The target is a nucleotidyltransferase, with the sequence: MKEDSVYLNHILDSIKNVFSDTKNFTLEKFLGNRQVKDAVTRNVEIIGEAVKRLSKETQQDYSDVPWQKIARTRDMLIHHYFDVDDQQLWKIVEDDLPKLKVSIEKILNKNI

The starting nanobody, numbered sequentially along its chain, is: EVQLVESGGGLVQAGGSLRLSCVASGIDISNARLAWYRQPPGNERDWVATISPSKTGYADSVKGRFTVSRDNAKNTLYLQMNSLEPEDTATYYCWDVGGDIWGQGTLVTVSS

Modelled complex:
């Protein structure tokens, strides 16, 4: 409960970093920029780790968020860093992280 | 200063159409990642559509009925909404994802 706000803010900060690093990027520009890819990968790892530390109560109260999928992505990055598909990472940036940001902000505004 | 201002909402019969506008100032939207979200009464904000330099994306519930577009000369984001259903009733927000700026919203009410 009290620790959840720490982890929720870590998730939010990491999402904001990804958005700043990829601002005005196309997929083509992302694929050609190793430094930005590495920065995005690091932030997604932080997000997944913070999700794994959230209380089960919070995860159950907001079960429409795919908490397990997010945490699994972090596990993939740690154990199989060679197999991270750049196009899949870009899909996370474009599709998943904006939705997650809105969800995290809602949780922070309601409960913490 | 950056501002996003939505307009074009109103009361419409089921099966009807509306076109929402989001006029941006203080930023150039040509290469921005922009999104439409909606908040049904008493509910959370839900993703509707995203437009980036490389692609568009839609929530399953609006795919085929809604079209997101932009007019760079007018610095304006649009959402064309066709075949409206009562479940589309919500306040619609535009969001500059990279800059993290939200508009104030425009209300759409779809009556049966």

Every structure and every change in binding here comes from a computational model, and none is measured.

The first step puts G98R and G99R into the nanobody's CDR3, where G98 grazes target F19 and K23, and G99 only K23. Our calculations indicate that the pair strongly disfavors complex formation, so the starting design remains the parent sequence. No reliable pose emerges. Two arginines may bring too much bulk and charge beside a lysine, or the loop may need one of its glycines.

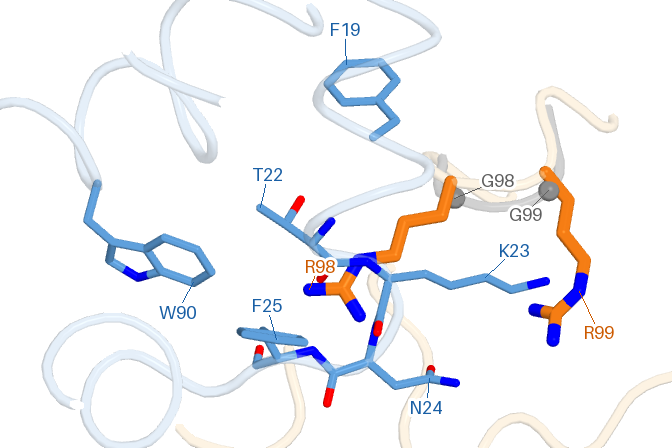
G98R and G99R overlaid on the parent pose near target F19, T22 and K23, with old side chains gray, new ones orange and target residues blue. Dashes in these pictures mark polar contacts in a single prediction; the description keeps to bonds found in a majority of the models.

The next step combines K55F in CDR2 with V97I in CDR3. Binder K55 forms salt bridges with target E94 and D95, while V97 rests on target F19 and P98. The variant is predicted to far outperform the parent sequence, and both substitutions are carried forward.

F55 now lies against the same two acidic residues, and I97 keeps the valine's partners. Elsewhere, binder R33 gains a salt bridge to target E94, and S54 a hydrogen bond to target W90. Isoleucine may fill the hydrophobic patch better, and removing the lysine may free E94 for R33, but the contributions cannot be separated.

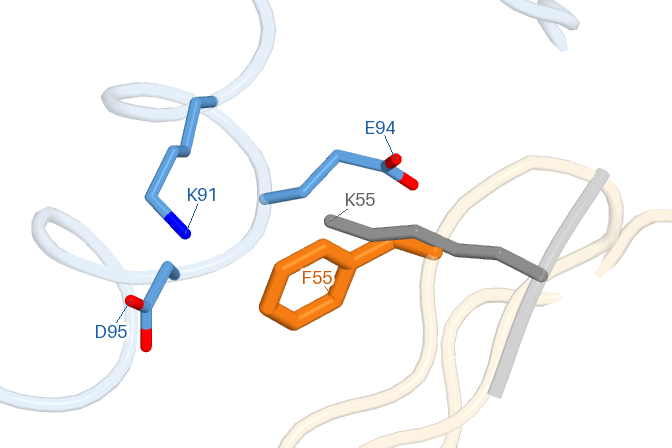
K55F beside target K91, E94 and D95.

P53L and S54W alter neighbors in CDR2, where P53 brushes target T26 and S54 hydrogen-bonds to target W90 and E94. In the model, this variant seems to bind much less strongly than the parent sequence, and it cannot be placed with confidence. Tryptophan is probably a poor replacement for a small hydroxyl, and losing proline may also relax the loop.

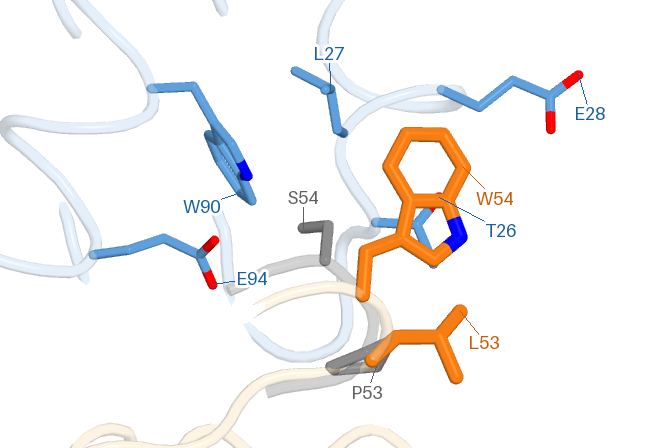
P53L and S54W overlaid on the parent pose near target T26, W90 and E94.

Next come F55W and G98Q. Binder F55 lies against target E94 and D95, and G98 just reaches target K23. The predicted grip neither tightens nor loosens appreciably, so the parent sequence stays.

W55 keeps the same partners, while Q98 hydrogen-bonds to target T22 and the backbone of F19 and T22, and leans on K23. Binder R33 picks up target W90 and the T22 backbone, but N31 leaves target N24. The added contacts bring no clear gain, and the structure does not show why.

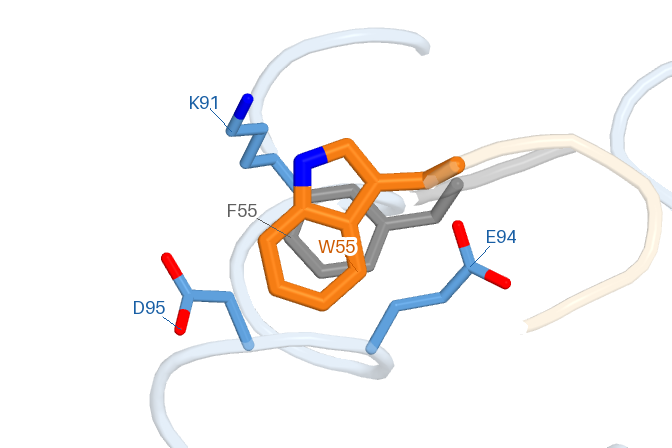
F55W beside target K91, E94 and D95.

R33Y in CDR1 is then paired with P53V. Binder R33 packs against target E94 and forms a salt bridge with it, and P53 lightly touches target T26. The calculations indicate that complex formation is heavily disfavored, with no dependable pose. Losing the salt bridge without a compensating fit could be responsible, as could losing the proline.

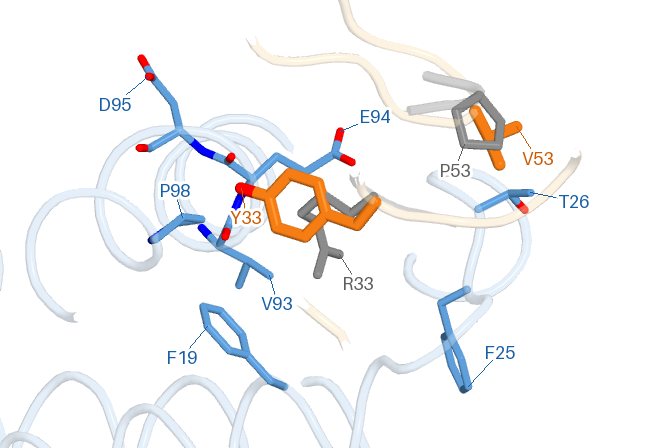
R33Y and P53V overlaid on the parent pose near target F19, T26 and E94.

The following step makes G98D and D100Y in CDR3. G98 grazes target K23, while D100 forms a salt bridge with target K101 but sits near the like-charged E105. The pair is predicted to fall far short of the parent sequence, and its placement is uncertain. Any relief of repulsion may be outweighed by the lost salt bridge, or aspartate may suit position 98 poorly.

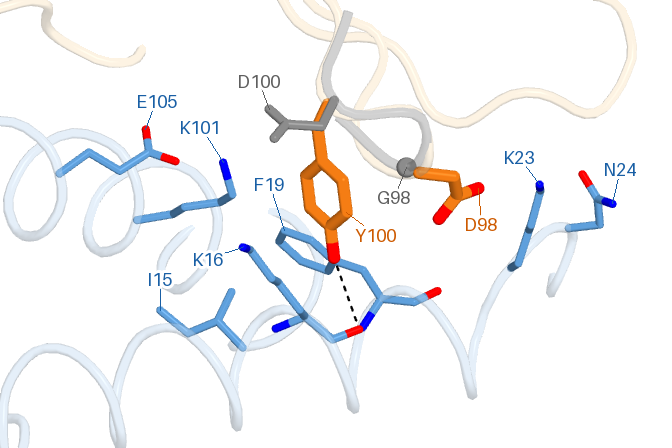
G98D and D100Y with target F19, K23, K101 and E105.

R33W and G98R come next, replacing the arginine that pairs with target E94 and the glycine that skims target K23. It seems from the model that this variant binds far more strongly, and it becomes the parent sequence.

W33 packs against target F19, W90, V93 and E94. R98 lies along target F19, T22 and K23 and hydrogen-bonds to the backbone of T22 and F25, while binder N31 loses its contact with target N24. The indole plausibly buries enough hydrophobic surface to repay the salt bridge, and arginine has the reach to engage backbone carbonyls, though neither is tested alone. Since G98R is acceptable here, the first step's loss may reflect G99R, or the arginine then still at binder position 33.

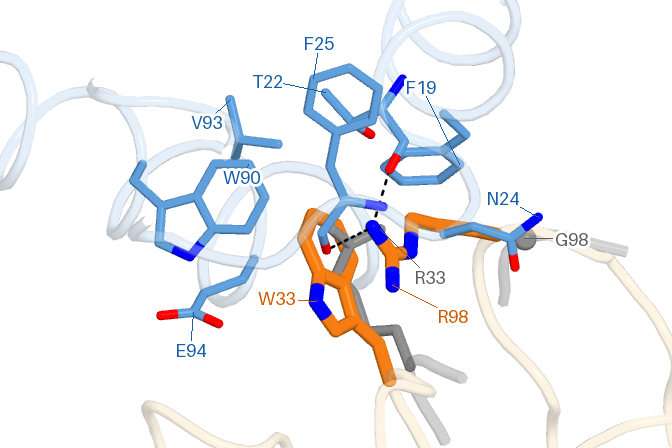
R33W and G98R among target F19, T22, F25, W90, V93 and E94.

On this background, W33I changes the residue covering target F19, W90, V93 and E94, and D100K reverses the charge paired with target K101. The computed grip loosens sharply, leaving no trustworthy pose. Isoleucine probably covers less of the patch, and lysine would face a like charge at K101, even with target E105 nearby.

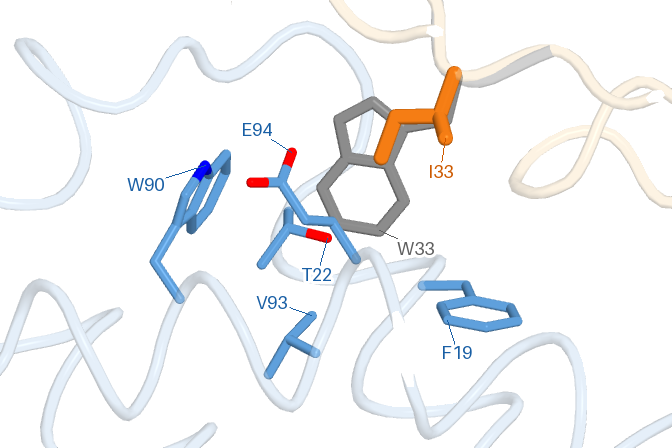
W33I overlaid on the parent pose near target F19, W90, V93 and E94.

Another step joins S52T to I97R. Binder S52 hydrogen-bonds to target E94, and I97 sits on target F19 and P98. By our calculations these substitutions strongly disfavor the complex, and no clear binding geometry results. A charge on that nonpolar patch is the likelier problem, although threonine's extra methyl could also disturb the hydrogen bond.

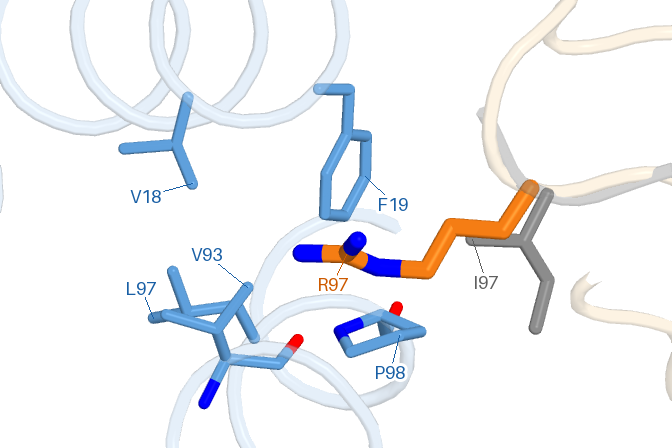
I97R overlaid on the parent pose near target F19, V93 and P98.

W33T is tried with F55K, which restores the original lysine. W33 spans target F19, W90, V93 and E94, and F55 contacts target E94 and D95. Against the parent sequence, the variant is predicted to underperform by a wide margin.

T33 scarcely reaches target E94, and K55 forms a salt bridge with target D95. Binder S54 loses its hydrogen bonds, and R98 trades target K23 for W90. The recovered charge pair apparently cannot make up for the lost aromatic packing and hydrogen bonds.

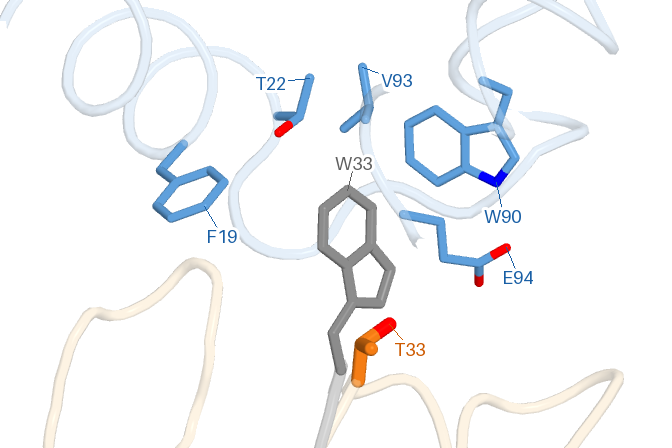
W33T beside target F19, W90, V93 and E94.

S54V and I97M follow, at the serine bonded to target W90 and E94 and the isoleucine resting on target F19 and P98. Modelled binding appears much weaker than for the parent sequence, with no settled pose. Valine cannot make the hydroxyl's hydrogen bonds, and flexible methionine may fit less snugly than isoleucine.

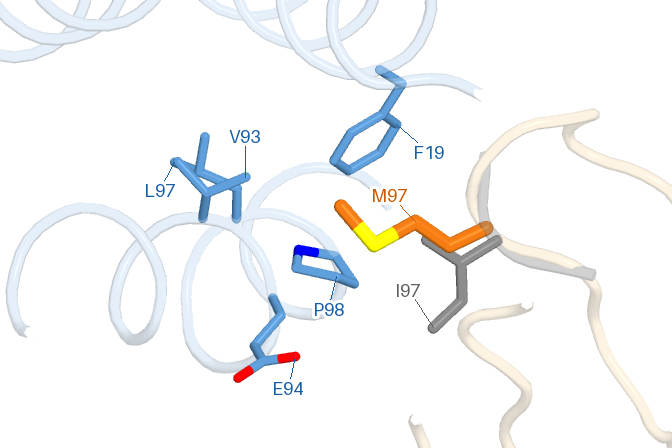
I97M overlaid on the parent pose near target F19, V93 and P98.

The next step exchanges two binder tryptophans through W33I and W95Y. W33 covers the patch around target F19 and W90, while W95 in CDR3 lies on target P98, K101 and V102. The predicted hold slackens greatly, and the model offers no convincing arrangement. Shrinking both side chains presumably gives up buried surface, but the tyrosine's own effect is unknown.

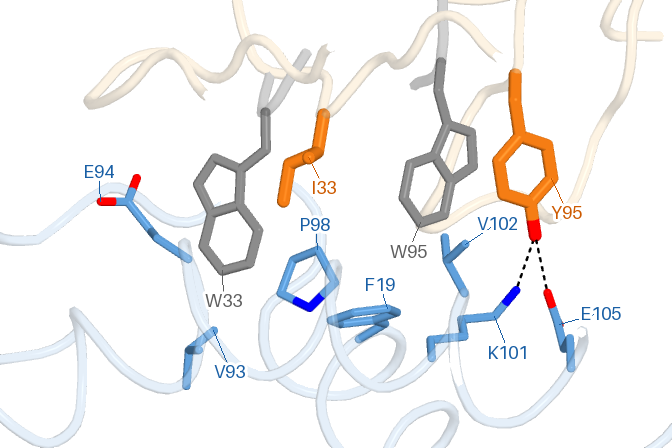
W33I and W95Y with target F19, V93, P98, K101 and V102.

N31Y in CDR1 is combined with R98L. N31 only brushes target T26, whereas R98 packs along target F19, T22 and K23 and bonds to the backbone of T22 and F25. The calculations show complex formation to be much less favorable.

The pose shifts, with L98 against target K69, Y31 finding no steady partner, and binder W95 leaving target K101. Leucine's side chain cannot donate hydrogen bonds, which suggests that the arginine helps hold the nanobody in register.

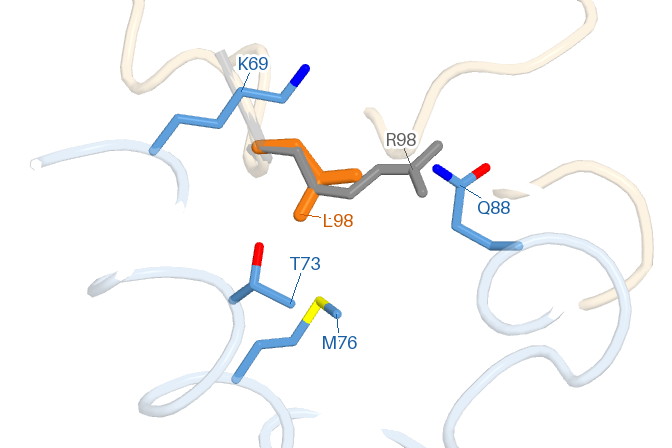
R98L near target K69, T73 and M76, with the parent overlaid on the variant's pose.

I97Y and G99S both fall in CDR3, where I97 contacts target F19 and P98 and G99 grazes target K23. This pair is expected to trail the parent sequence by a long way.

The nanobody adopts a different pose. Y97 packs against target K69, T73 and I92, hydrogen-bonding to T73 and through backbone to K69, while S99 has no consistent contact. Tyrosine may be too large for the original site, or the loop may depend on glycine at 99.

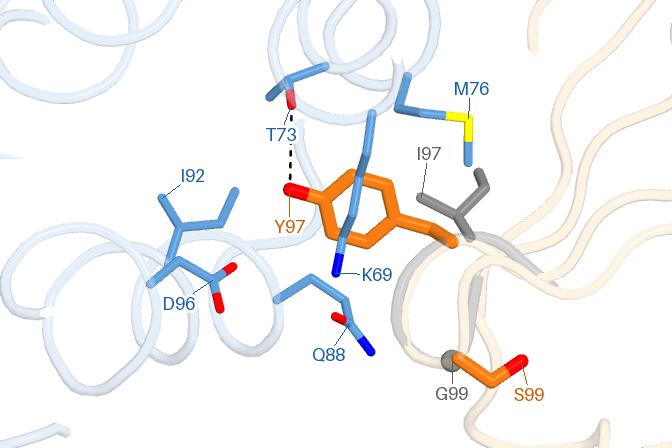
I97Y and G99S near target K69, T73 and I92, with the parent overlaid on the variant's pose.

In CDR1, N31S and W33T change a residue that hardly meets target T26 and one that covers target F19, W90, V93 and E94. The model suggests far weaker binding than for the parent sequence and yields no reliable pose. I suspect the missing indole, since N31 contributes so little contact.

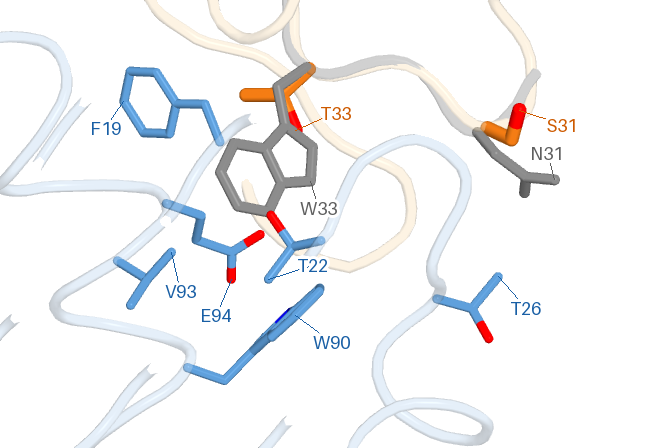
N31S and W33T overlaid on the parent pose near target F19, T26 and W90.

I97R is then coupled with D100E. Binder I97 sits against target F19 and P98, and D100 pairs with target K101 close to E105. The computed grip loosens markedly, and the placement is unresolved. Glutamate preserves the charge, so arginine on a hydrophobic surface is again the natural suspect, although the longer acid may matter too.

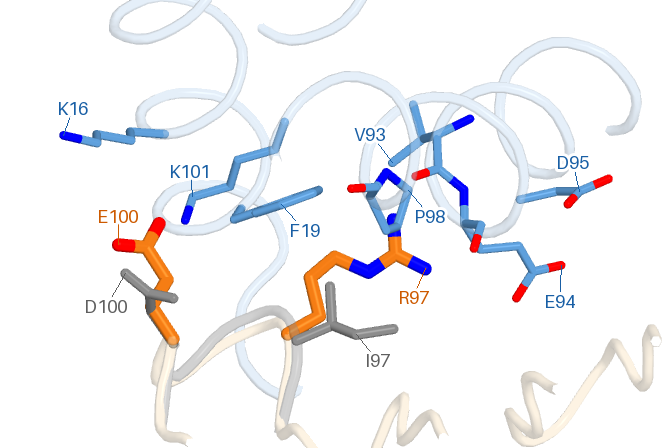
I97R and D100E overlaid on the parent pose near target F19, P98 and K101.

W33V and G99R replace the tryptophan on the target's F19 and W90 patch and the glycine at the edge of target K23. Our calculations indicate a large penalty to complex formation, without a credible pose. Valine likely leaves much of the patch uncovered, and arginine at 99 may strain the loop or repel the lysine.

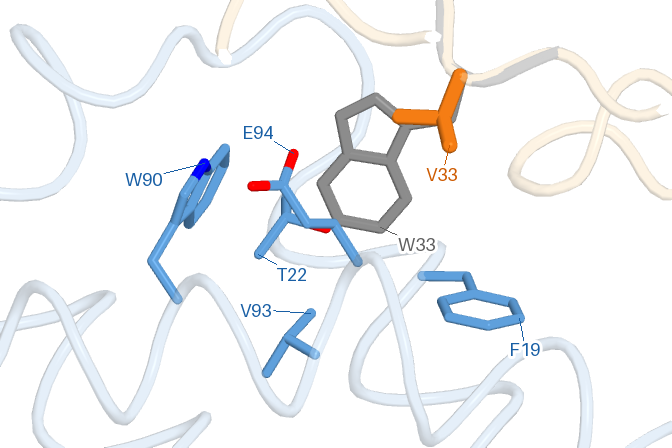
W33V overlaid on the parent pose near target F19, W90 and V93.

W33N is paired with S54I. Binder W33 contacts target F19, W90, V93 and E94, and S54 hydrogen-bonds to target W90 and E94. The variant is predicted to underperform the parent sequence, plainly though not drastically.

N33 touches target E94 and hydrogen-bonds to its backbone, and I54 packs against target L27. Binder D46 gains a salt bridge to target K106, R98 swaps target K23 for W90, and D100 is no longer close to target E105. These adjustments may partly offset the loss of the indole and hydroxyl.

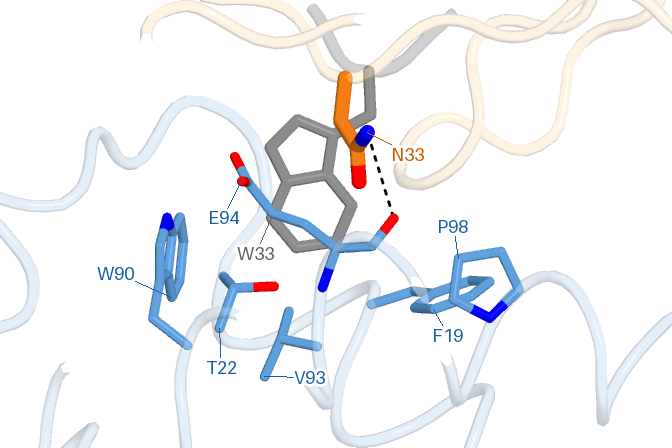
W33N beside target F19, W90, V93 and E94.

The best design overall carries R33W, K55F, V97I and G98R. Its interface is modelled with confidence, and it is predicted to bind far better than the starting nanobody.

Its sequence is: EVQLVESGGGLVQAGGSLRLSCVASGIDISNAWLAWYRQPPGNERDWVATISPSFTGYADSVKGRFTVSRDNAKNTLYLQMNSLEPEDTATYYCWDIRGDIWGQGTLVTVSS

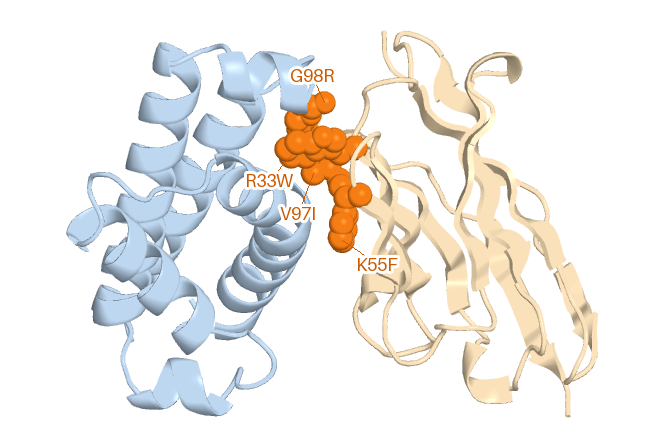
The whole final complex, with the target pale blue, the binder pale orange and side chains that differ from the start as orange spheres.

For this target, the predictions favor a binder that covers the hydrophobic surface formed by F19, W90, V93, P98 and V102. On the nanobody, that means tryptophan at 33, a branched aliphatic residue such as isoleucine at 97, and the retained W95. Binder F55 lies over target E94 and D95, and tryptophan may serve there too. From the framework, Y37 and W102 rest on target V102, and W47 on target K99.

Around this core, the favored polar contacts run from binder R98 to the target backbone at T22 and F25, from the small hydroxyls of S52 and S54 to target E94, and from S54 to target W90. Acidic binder residues meet the lysines, with D100 at target K101 and E44 at target K106 and K110.

The predictions disfavor variants that shrink binder W33, put arginine or tyrosine at 97, swap R98 for leucine, or replace P53, S54, G99 or D100. All substitutions come in pairs, so these preferences at single positions remain inferences.